Designing an antibody Fv against a DnaD domain-containing protein

The target is a DnaD domain-containing protein from Bacillaceae: MNLKNLSEEEKNLIYSADPFQMTQTILNSNLRGLEKISIESIKSMNLLPVEVVNVLLVYFYSEYAGQVYNRNDLKRLYHLWASAGIRTYEDALEMTERDIHSELGYRP

The starting binder, numbered sequentially along its heavy (H:) and light (L:) chains, is: VH: QVQLVQSGAEVKKPGASVKVSCKAFGYTFTDAYMHWVRQAPGQGLEWVGWIDPGDGETNYAQKFQGRVTMTRDTSISTAYMELSRLRSDDTAVYYCARSNDKSLLPGLIYYWGQGTMVTVSS VL: DIQMTQSPSSVSASVGDRVTIACRASQSVGSMLNWYQQRPGKAPQLLIYAASFLKKGVPSRFSGSGSGTDFTLTINSLQPEDFATYYCQQTKSSPYTFGGGTKLEIK

A model of the two together, with the target as the first chain:
């Protein structure tokens, strides 16, 4: 998924979609229990702006769509970005350039 | 600013072929898929297929498989749709239409060409 | 293929009326549902994407709702320029099928 060439409509989706709706769009499918639990755990944290959360969801679910992952991995990524001071759409886009497996500690 | 300009109306006999062109302006031609959609007189919209102008990959509705060929010429930012073995029920306006299928909203059509009337009559 | 059924096929209404147009998919399309307006003799134009998001510049009297298989387009306070045919389109999977259209006629 290429976040560098988004249309105005796609940017509006990122700035305004609920995390569940955003993830349904990314996956083009109904959410499994794993996605629901993972997303619910980050909705209550309220540390990141909606557009940053939605970029984080694109970054995570573009890799982990339809895969088994640790239910805490999304929350760990959320904490990593919050702790790194990621607060703007542009900051979030830069983070998506990184290897997500490395960021989550699964790749040397 | 984005504009799609199509070739002019065509009149064909059954069994012939037609090739419609669509020239793109106001964006990088290879950044977005080009769709083709047709509309028979007084009827609804029917999706024909898409082409990725970057690599020439295509996807056609099963109804048109074997009769439609979509191509492009990136040097002039132009997409083409060729329909062969024409029948009277191929009479329609043919639209080219731009989307960005490698992103969040695949198949969403942002811009339409003006349409090209193709009439097939004996 | 996912079949899209629109109802009604036509509707006649007065300026100021509220009009609702239905679109039903033969299987779930999630929120991958778009609405287009086509005025006579013109190419279609995007109105609503992802079921409920208005394209910039579309008047707020237009709204979309639904997910899964059942969707609606609502026009509040109908205006003379809203005389057109409306199409839904699913983009869940190829072929990206359209509904049969709803022709809106102004009394």
């Amino acid at each position: 998924m290429n976040l560098k060439n988004l249309s105005e409509e796609e940017k509006n989706l990122i700035y305004s979609a609920d995390p569940f709706q955003m993830t349904q769009t990314i996956l083009n499918s109904n959410l499994r229990g794993l996605e629901k639990i993972s997303i619910e755990s980050i909705k209550s944290m309220n540390l990141l702006p909606v557009e940053v959360v939605n970029v984080l969801l694109v970054y995570f679910y573009s890799e982990y769509a339809g895969q088994v992952y640790n239910r805490n991995d999304l929350k760990r990524l959320y904490h990593l970005w919050a702790s790194a001071g990621i607060r703007t759409y542009e900051d979030a886009l830069e983070m998506t350039e990184r290897d997500i497996h490395s960021e989550l500690g699964y790749r040397p | 600013q984005v504009q799609l300009v199509q070739s002019g109306a065509e009149v064909k006999k059954p069994g012939a072929s037609v090739k419609v062109s669509c020239k793109a302006f106001g964006y990088t031609f290879t950044d977005a898929y080009m769709h083709w959609v047709r509309q028979a007189p007084g009827q609804g919209l029917e999706w024909v297929g898409w082409i990725d102008p970057g690599d020439g990959e295509t996807n056609y509705a099963q109804k048109f498989q074997g009769r439609v060929t979509m191509t492009r010429d990136t040097s002039i930012s132009t997409a083409y749709m060729e329909l062969s073995r024409l029948r009277s029920d191929d009479t329609a306006v043919y639209y080219c239409a731009r989307s960005n299928d490698k992103s969040l909203l695949p198949g969403l059509i942002y811009y339409w060409g003006q349409g090209t009337m193709v009439t097939v009559s004996s | 293929d996912i079949q899209m059924t629109q109802s009604p096929s036509s509707v006649s209404a007065s300026v100021g009326d509220r009009v609702t147009i239905a679109c039903r998919a033969s299987q779930s399309v999630g929120s991958m549902l778009n609405w287009y307006q086509q005025r006579p003799g013109k190419a279609p134009q995007l109105l609503i994407y992802a079921a409920s998001f208005l394209k910039k510049g579309v008047p707020s009297r237009f709204s979309g709702s639904g997910s899964g298989t059942d969707f609606t387009l609502t026009i509040n306070s109908l205006q003379p320029e809203d005389f057109a045919t409306y199409y839904c389109q699913q983009t869940k999977s190829s072929p990206y099928t359209f509904g049969g259209g709803t022709k809106l006629e102004i009394k």

Every structure and binding outcome here is a computed prediction, not a measurement.

Q: L:Gly30, in CDR-L1, has no steady contact with the target. Would L:G30V be a gain or a loss for predicted binding?

A: A predicted gain, and this mutant becomes the working design. The valine rests against the target's Gln24 and Ser29, probably covering surface that glycine, with no side chain, leaves open.

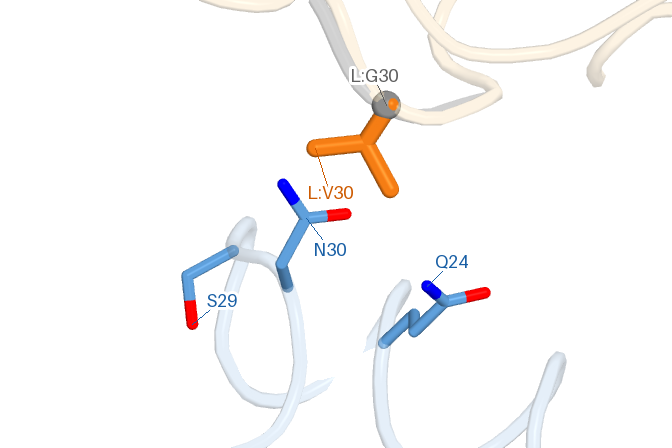
L:G30V near target Gln24, Ser29 and Asn30, with the old residue gray, the new one orange and the target blue. Each close-up shows one of several predicted models, with close polar atoms joined by dashes; a bond that most other predictions lack is treated as absent in the text.

Q: H:Ser103, in CDR-H3, hydrogen-bonds to the target's Glu10. Does H:S103I cost us anything?

A: Yes, predicted binding drops, so serine stays. Isoleucine reaches target Met1, Asn2 and Leu6, but its side chain cannot bond to Glu10, and nearby H:Asn100 and H:Lys102 lose hydrogen bonds too. The added packing seems a poor trade for this polar network.

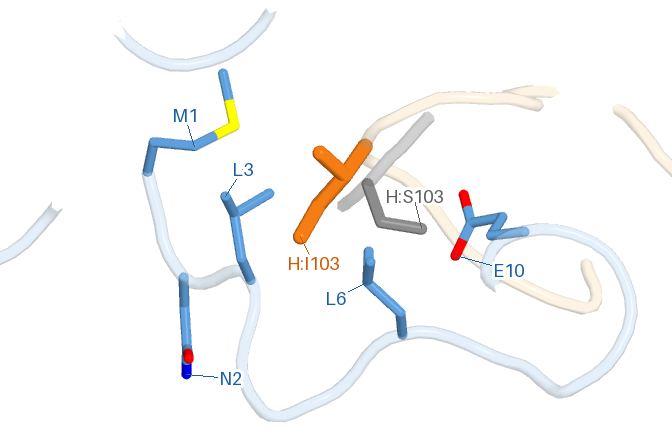
H:S103I near target Met1, Asn2, Leu6 and Glu10.

Q: H:Leu104, in CDR-H3, nestles among target Met1, Leu6, Glu10, Ile14 and Met22, its backbone bonding to Glu10. Framework residue L:Tyr49 lies against target Glu9 and hydrogen-bonds to that residue's backbone and to Asn12. Would H:L104I + L:Y49K be predicted to bind less well than the working design?

A: Yes, far weaker binding is predicted, and neither replacement is kept. The mutant cannot be placed reliably on the target, and this pairing alone cannot apportion the blame.

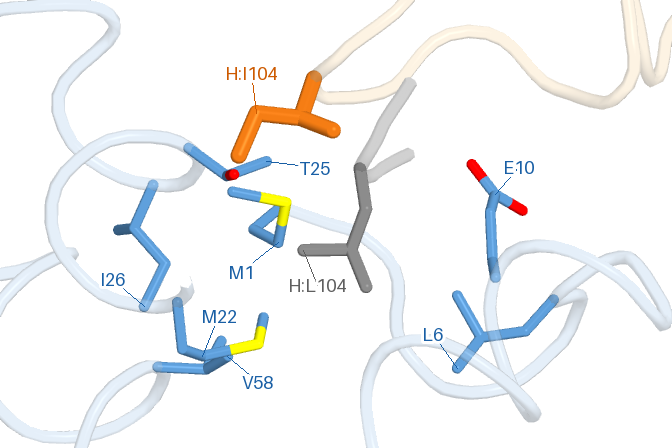
H:L104I overlaid on the working design's pose, near target Met1, Leu6, Glu10 and Met22.

Q: L:Lys92, in CDR-L3, touches target Asn28, with hydrogen bonds involving the backbone of each. Does L:K92F disrupt association?

A: Yes, modelled association is badly disrupted, and lysine stays. Phenylalanine still touches Asn28 and bonds through its own backbone, but the bond to Asn28's backbone goes, as do those from H:Asn100 to target Glu10 and L:Tyr49 to target Asn12. This target loop may prefer a flexible hydrogen-bond donor to a rigid ring.

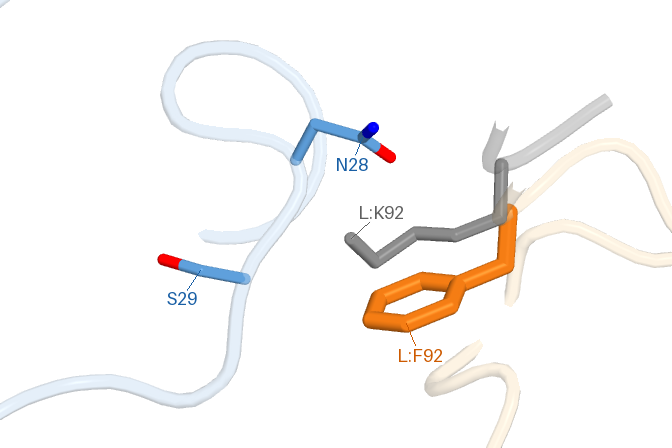
L:K92F beside target Asn28 and Ser29.

Q: H:Leu105, in CDR-H3, sits against target Glu10 and Leu13 and bonds to Glu10 through its backbone. What consequence does H:L105K have?

A: Predicted binding becomes much weaker, so leucine is retained. No dependable complex emerges, plausibly because a charged tip is costly to bury beside Leu13, even with a glutamate nearby.

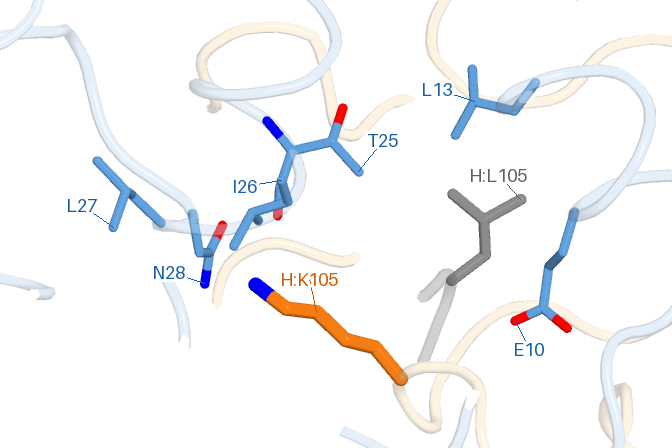
H:L105K overlaid on the working design's pose, near target Glu10, Leu13 and Ile26.

Q: H:Ser103 bonds to target Glu10, while L:Met32, in CDR-L1, touches target Thr25. Would H:S103H + L:M32Y be a gain or a loss?

A: A large predicted loss, and both are dropped. Histidine trades the Glu10 bond for contact with target Asn2 and Leu6, and H:Asn100 loses its bond to target Asn5. Tyrosine meets target Thr25 and Asn28 and bonds to Thr25's backbone. The heavy-chain changes echo the isoleucine mutant, though either replacement could be responsible.

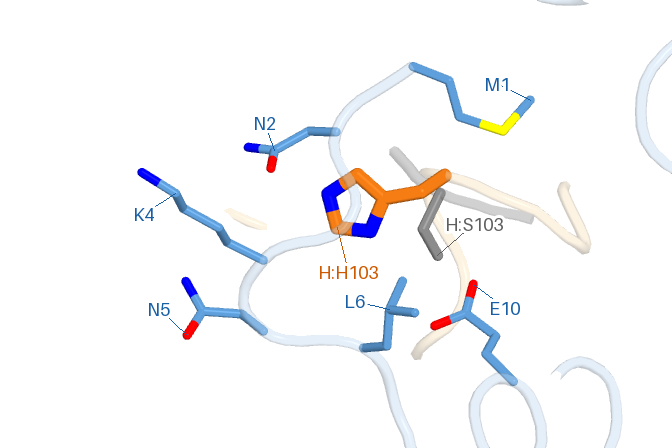
H:S103H near target Asn2, Asn5, Leu6 and Glu10.

Q: L:Tyr49 engages target Glu9 and Asn12. Would L:Y49Q be expected to bind less well?

A: Yes, much weaker binding is expected, and tyrosine stays. The mutant's position on the target is uncertain. Glutamine can also form hydrogen bonds, so the ring's reach and flat surface probably matter.

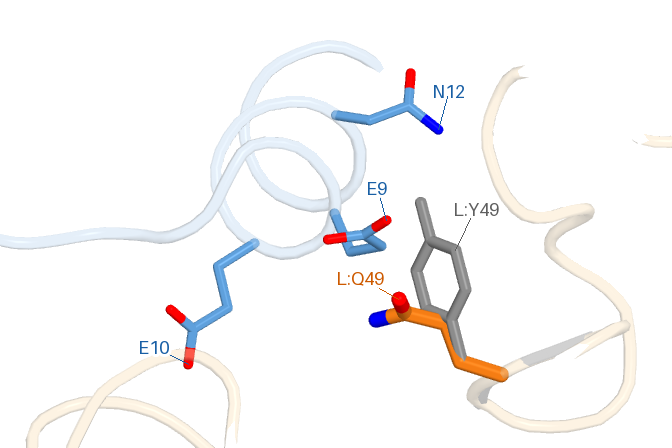
L:Y49Q overlaid on the working design's pose, near target Glu9, Glu10 and Asn12.

Q: H:Lys102, in CDR-H3, bonds backbone to backbone with target Asn2. Does H:K102V disrupt association?

A: Yes, severe disruption is predicted, and valine is rejected. There is no trustworthy bound model, and a backbone contact does not explain why the side chain matters. Perhaps branched valine reshapes the loop, or lysine's charge suits this acidic site.

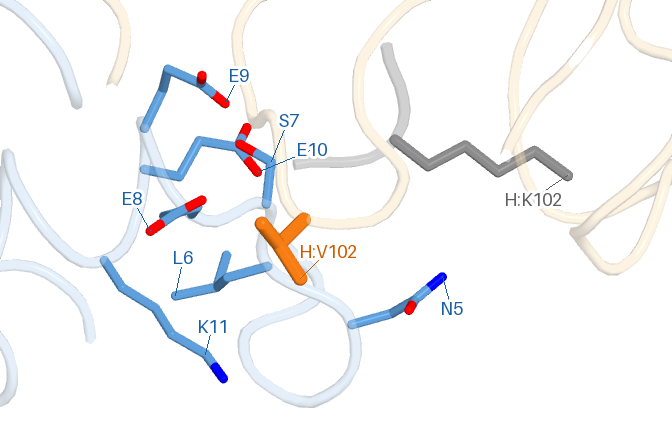
H:K102V overlaid on the working design's pose, near target Asn5, Ser7 and Glu10.

Q: H:Leu104 occupies the patch that includes target Met1, Leu6, Ile14 and Met22. What consequence does H:L104R have?

A: Computed binding becomes far weaker, so leucine remains. The model finds no convincing fit, and arginine is likely too long and too polar for these oily neighbours.

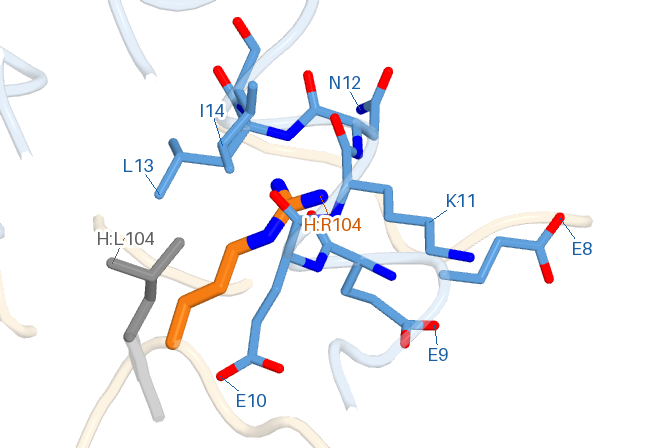
H:L104R overlaid on the working design's pose, near target Glu10, Leu13 and Ile14.

Q: H:Lys102 has its backbone bond to target Asn2, whereas L:Ser52, in CDR-L2, makes no lasting target contact. Does H:K102S + L:S52H cost us anything?

A: Yes, much of the predicted binding is lost, and neither is kept. The complex is too uncertain to read. Another setback on removing this lysine suggests that its side chain matters, although the histidine may contribute.

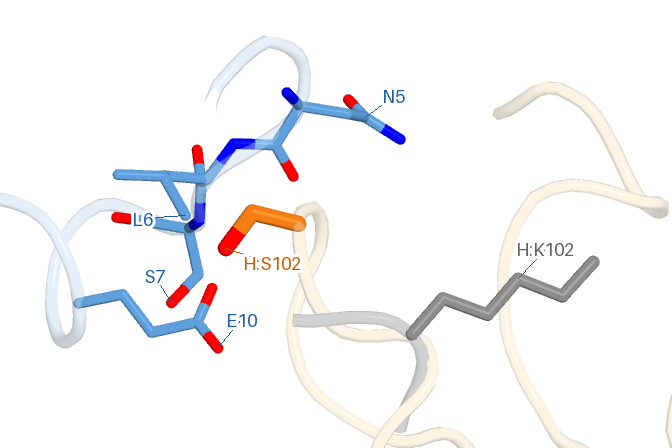
H:K102S overlaid on the working design's pose, near target Asn5, Leu6, Ser7 and Glu10.

Q: H:Asn100, in CDR-H3, hydrogen-bonds to the backbone of target Asn5 and, like H:Ser103, to Glu10. Would H:N100R + H:S103L be predicted to bind less well?

A: Yes, far weaker binding is expected, and the working design stands. No reliable arrangement is found. Bulkier residues plausibly break the network around Glu10, but their separate effects are unknown.

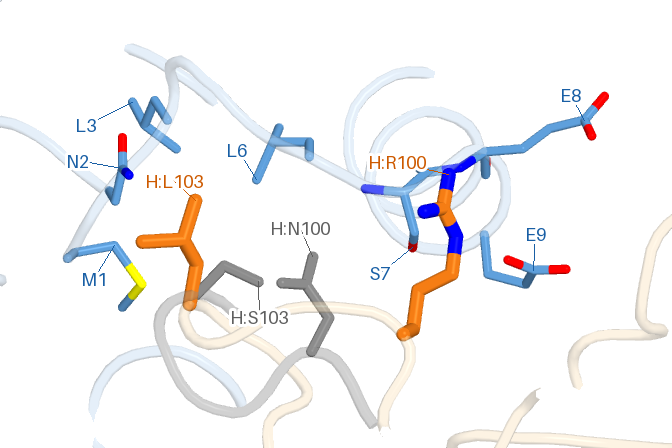
H:N100R + H:S103L overlaid on the working design's pose, near target Met1, Asn2, Leu6 and Ser7.

Q: H:Tyr110, in CDR-H3, leans on target Glu9 and hydrogen-bonds to it, while L:Ser31, in CDR-L1, only grazes target Gln21. Does H:Y110H + L:S31T disrupt association?

A: No, modelled association is promoted, and both join the working design. Threonine settles against Gln21. Histidine touches Glu9 without the hydrogen bond, and H:Leu105, H:Leu108 and L:Leu46 also close around that glutamate. Meanwhile H:Lys102 loses its bond to target Asn2, and L:Phe53 its contact with Gln21. A smaller ring and an extra methyl group may allow a snugger fit, but neither can be credited alone.

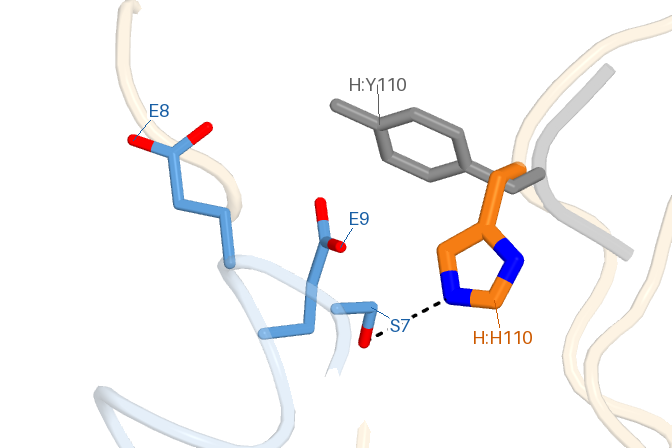
H:Y110H beside target Ser7, Glu8 and Glu9.

Q: L:Lys55, in CDR-L2, makes only glancing contact with target Glu9 in the working design. What consequence does L:K55R have?

A: Predicted binding becomes stronger, and arginine is carried forward. It forms a salt bridge with Glu9. The charge is unchanged, so the benefit probably comes from arginine's longer reach and broad tip, which pairs well with a carboxylate.

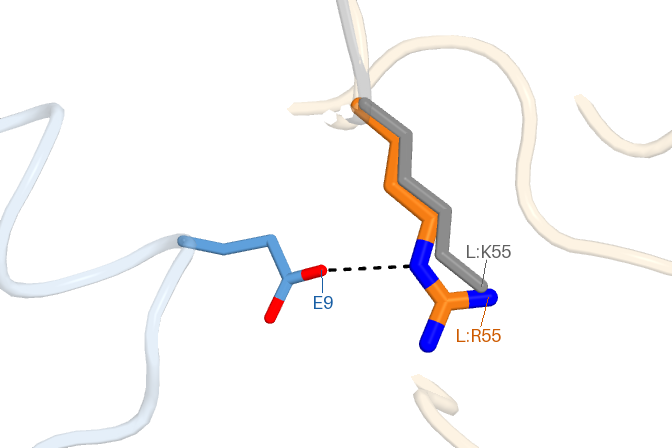
L:K55R beside target Glu9.

Q: L:Tyr49 still lies along target Glu9, bonding to its backbone and to Asn12. Would L:Y49K by itself be a gain or a loss?

A: A large predicted loss, so tyrosine stays. No credible bound structure results. As with glutamine, the missing ring is a likely cause, and a positive charge does not compensate. This replacement could be enough to explain the earlier result with H:L104I, leaving isoleucine's own effect unknown.

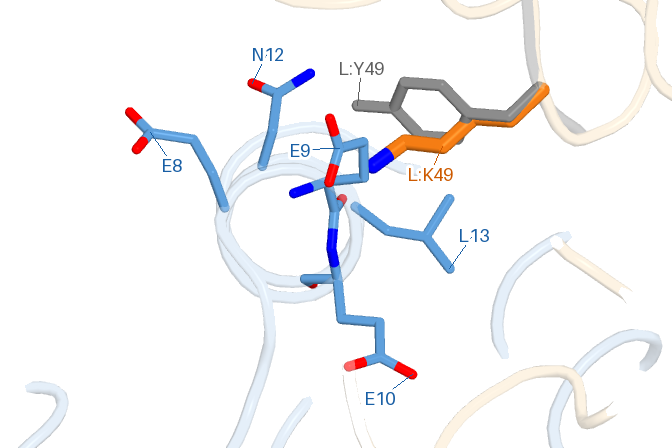
L:Y49K overlaid on the working design's pose, near target Glu8, Glu9 and Asn12.

Q: L:Val30 rests against target Gln24 and Ser29. Does returning to glycine with L:V30G cost us anything?

A: Yes, computed binding falls, and valine is retained. Glycine merely brushes Gln24, and L:Met32 loses touch with target Thr25, suggesting that valine also steadies its own loop.

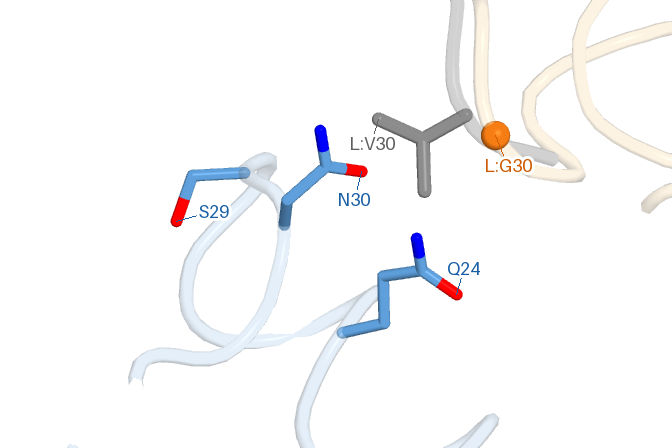
L:V30G near target Gln24, Ser29 and Asn30.

Q: L:Met32 contacts target Thr25 and Asn28, and L:Lys92 touches and hydrogen-bonds to Asn28. Would L:M32Q + L:K92F be expected to bind less well?

A: Yes, weaker binding is predicted, and neither is adopted. Glutamine swaps methionine's packing for a hydrogen bond to Asn28. Phenylalanine again keeps its contact with Asn28 but lacks the bond to that residue's backbone, and H:Leu104 parts from target Leu6. The loss is milder than with L:K92F alone, but the working design has changed since, so glutamine need not be the reason.

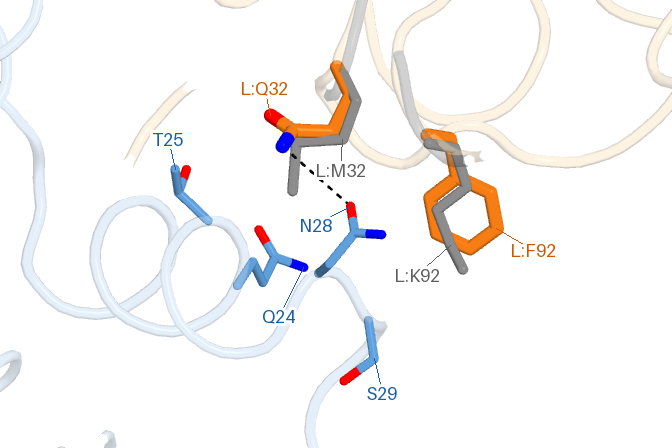
L:M32Q + L:K92F near target Gln24, Thr25, Asn28 and Ser29.

The best design of the series carries H:Y110H + L:G30V + L:S31T + L:K55R. Its interface is modelled with confidence, and it is predicted to bind far better than the start: VH: QVQLVQSGAEVKKPGASVKVSCKAFGYTFTDAYMHWVRQAPGQGLEWVGWIDPGDGETNYAQKFQGRVTMTRDTSISTAYMELSRLRSDDTAVYYCARSNDKSLLPGLIHYWGQGTMVTVSS VL: DIQMTQSPSSVSASVGDRVTIACRASQSVVTMLNWYQQRPGKAPQLLIYAASFLRKGVPSRFSGSGSGTDFTLTINSLQPEDFATYYCQQTKSSPYTFGGGTKLEIK

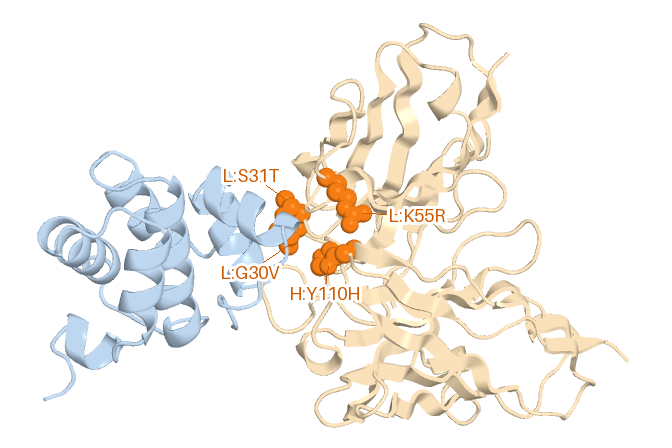
The whole final complex, with the target pale blue, the binder pale orange and side chains that differ from the start as orange spheres.

Against this target, the predictions favor a CDR-H3 that combines nonpolar packing with hydrogen bonds to target Glu10. H:Leu104 and H:Leu105 cover the hydrophobic surface formed by target Met1, Leu6, Leu13, Ile14 and Met22, while small, polar H:Asn100 and H:Ser103 bond to the glutamate. H:Lys102 is also preferred, for less clear reasons.

Around target Glu9, they favor aromatic L:Tyr49 and a salt bridge from L:Arg55, with L:Lys56 pairing with target Glu8. From target Gln21 to Ser29, they favor compact, nonpolar L:Val30, hydrogen bonding from L:Lys92 and probably packing from L:Met32. H:His110 and L:Thr31 are supported only as a pair.

The predictions argue against positive charges in place of the two leucines, bulk at H:Ser103, phenylalanine in place of L:Lys92, and removing the ring of L:Tyr49. Although the site is acidic, positive charge appears to help where it can reach a glutamate without displacing a residue that packs well.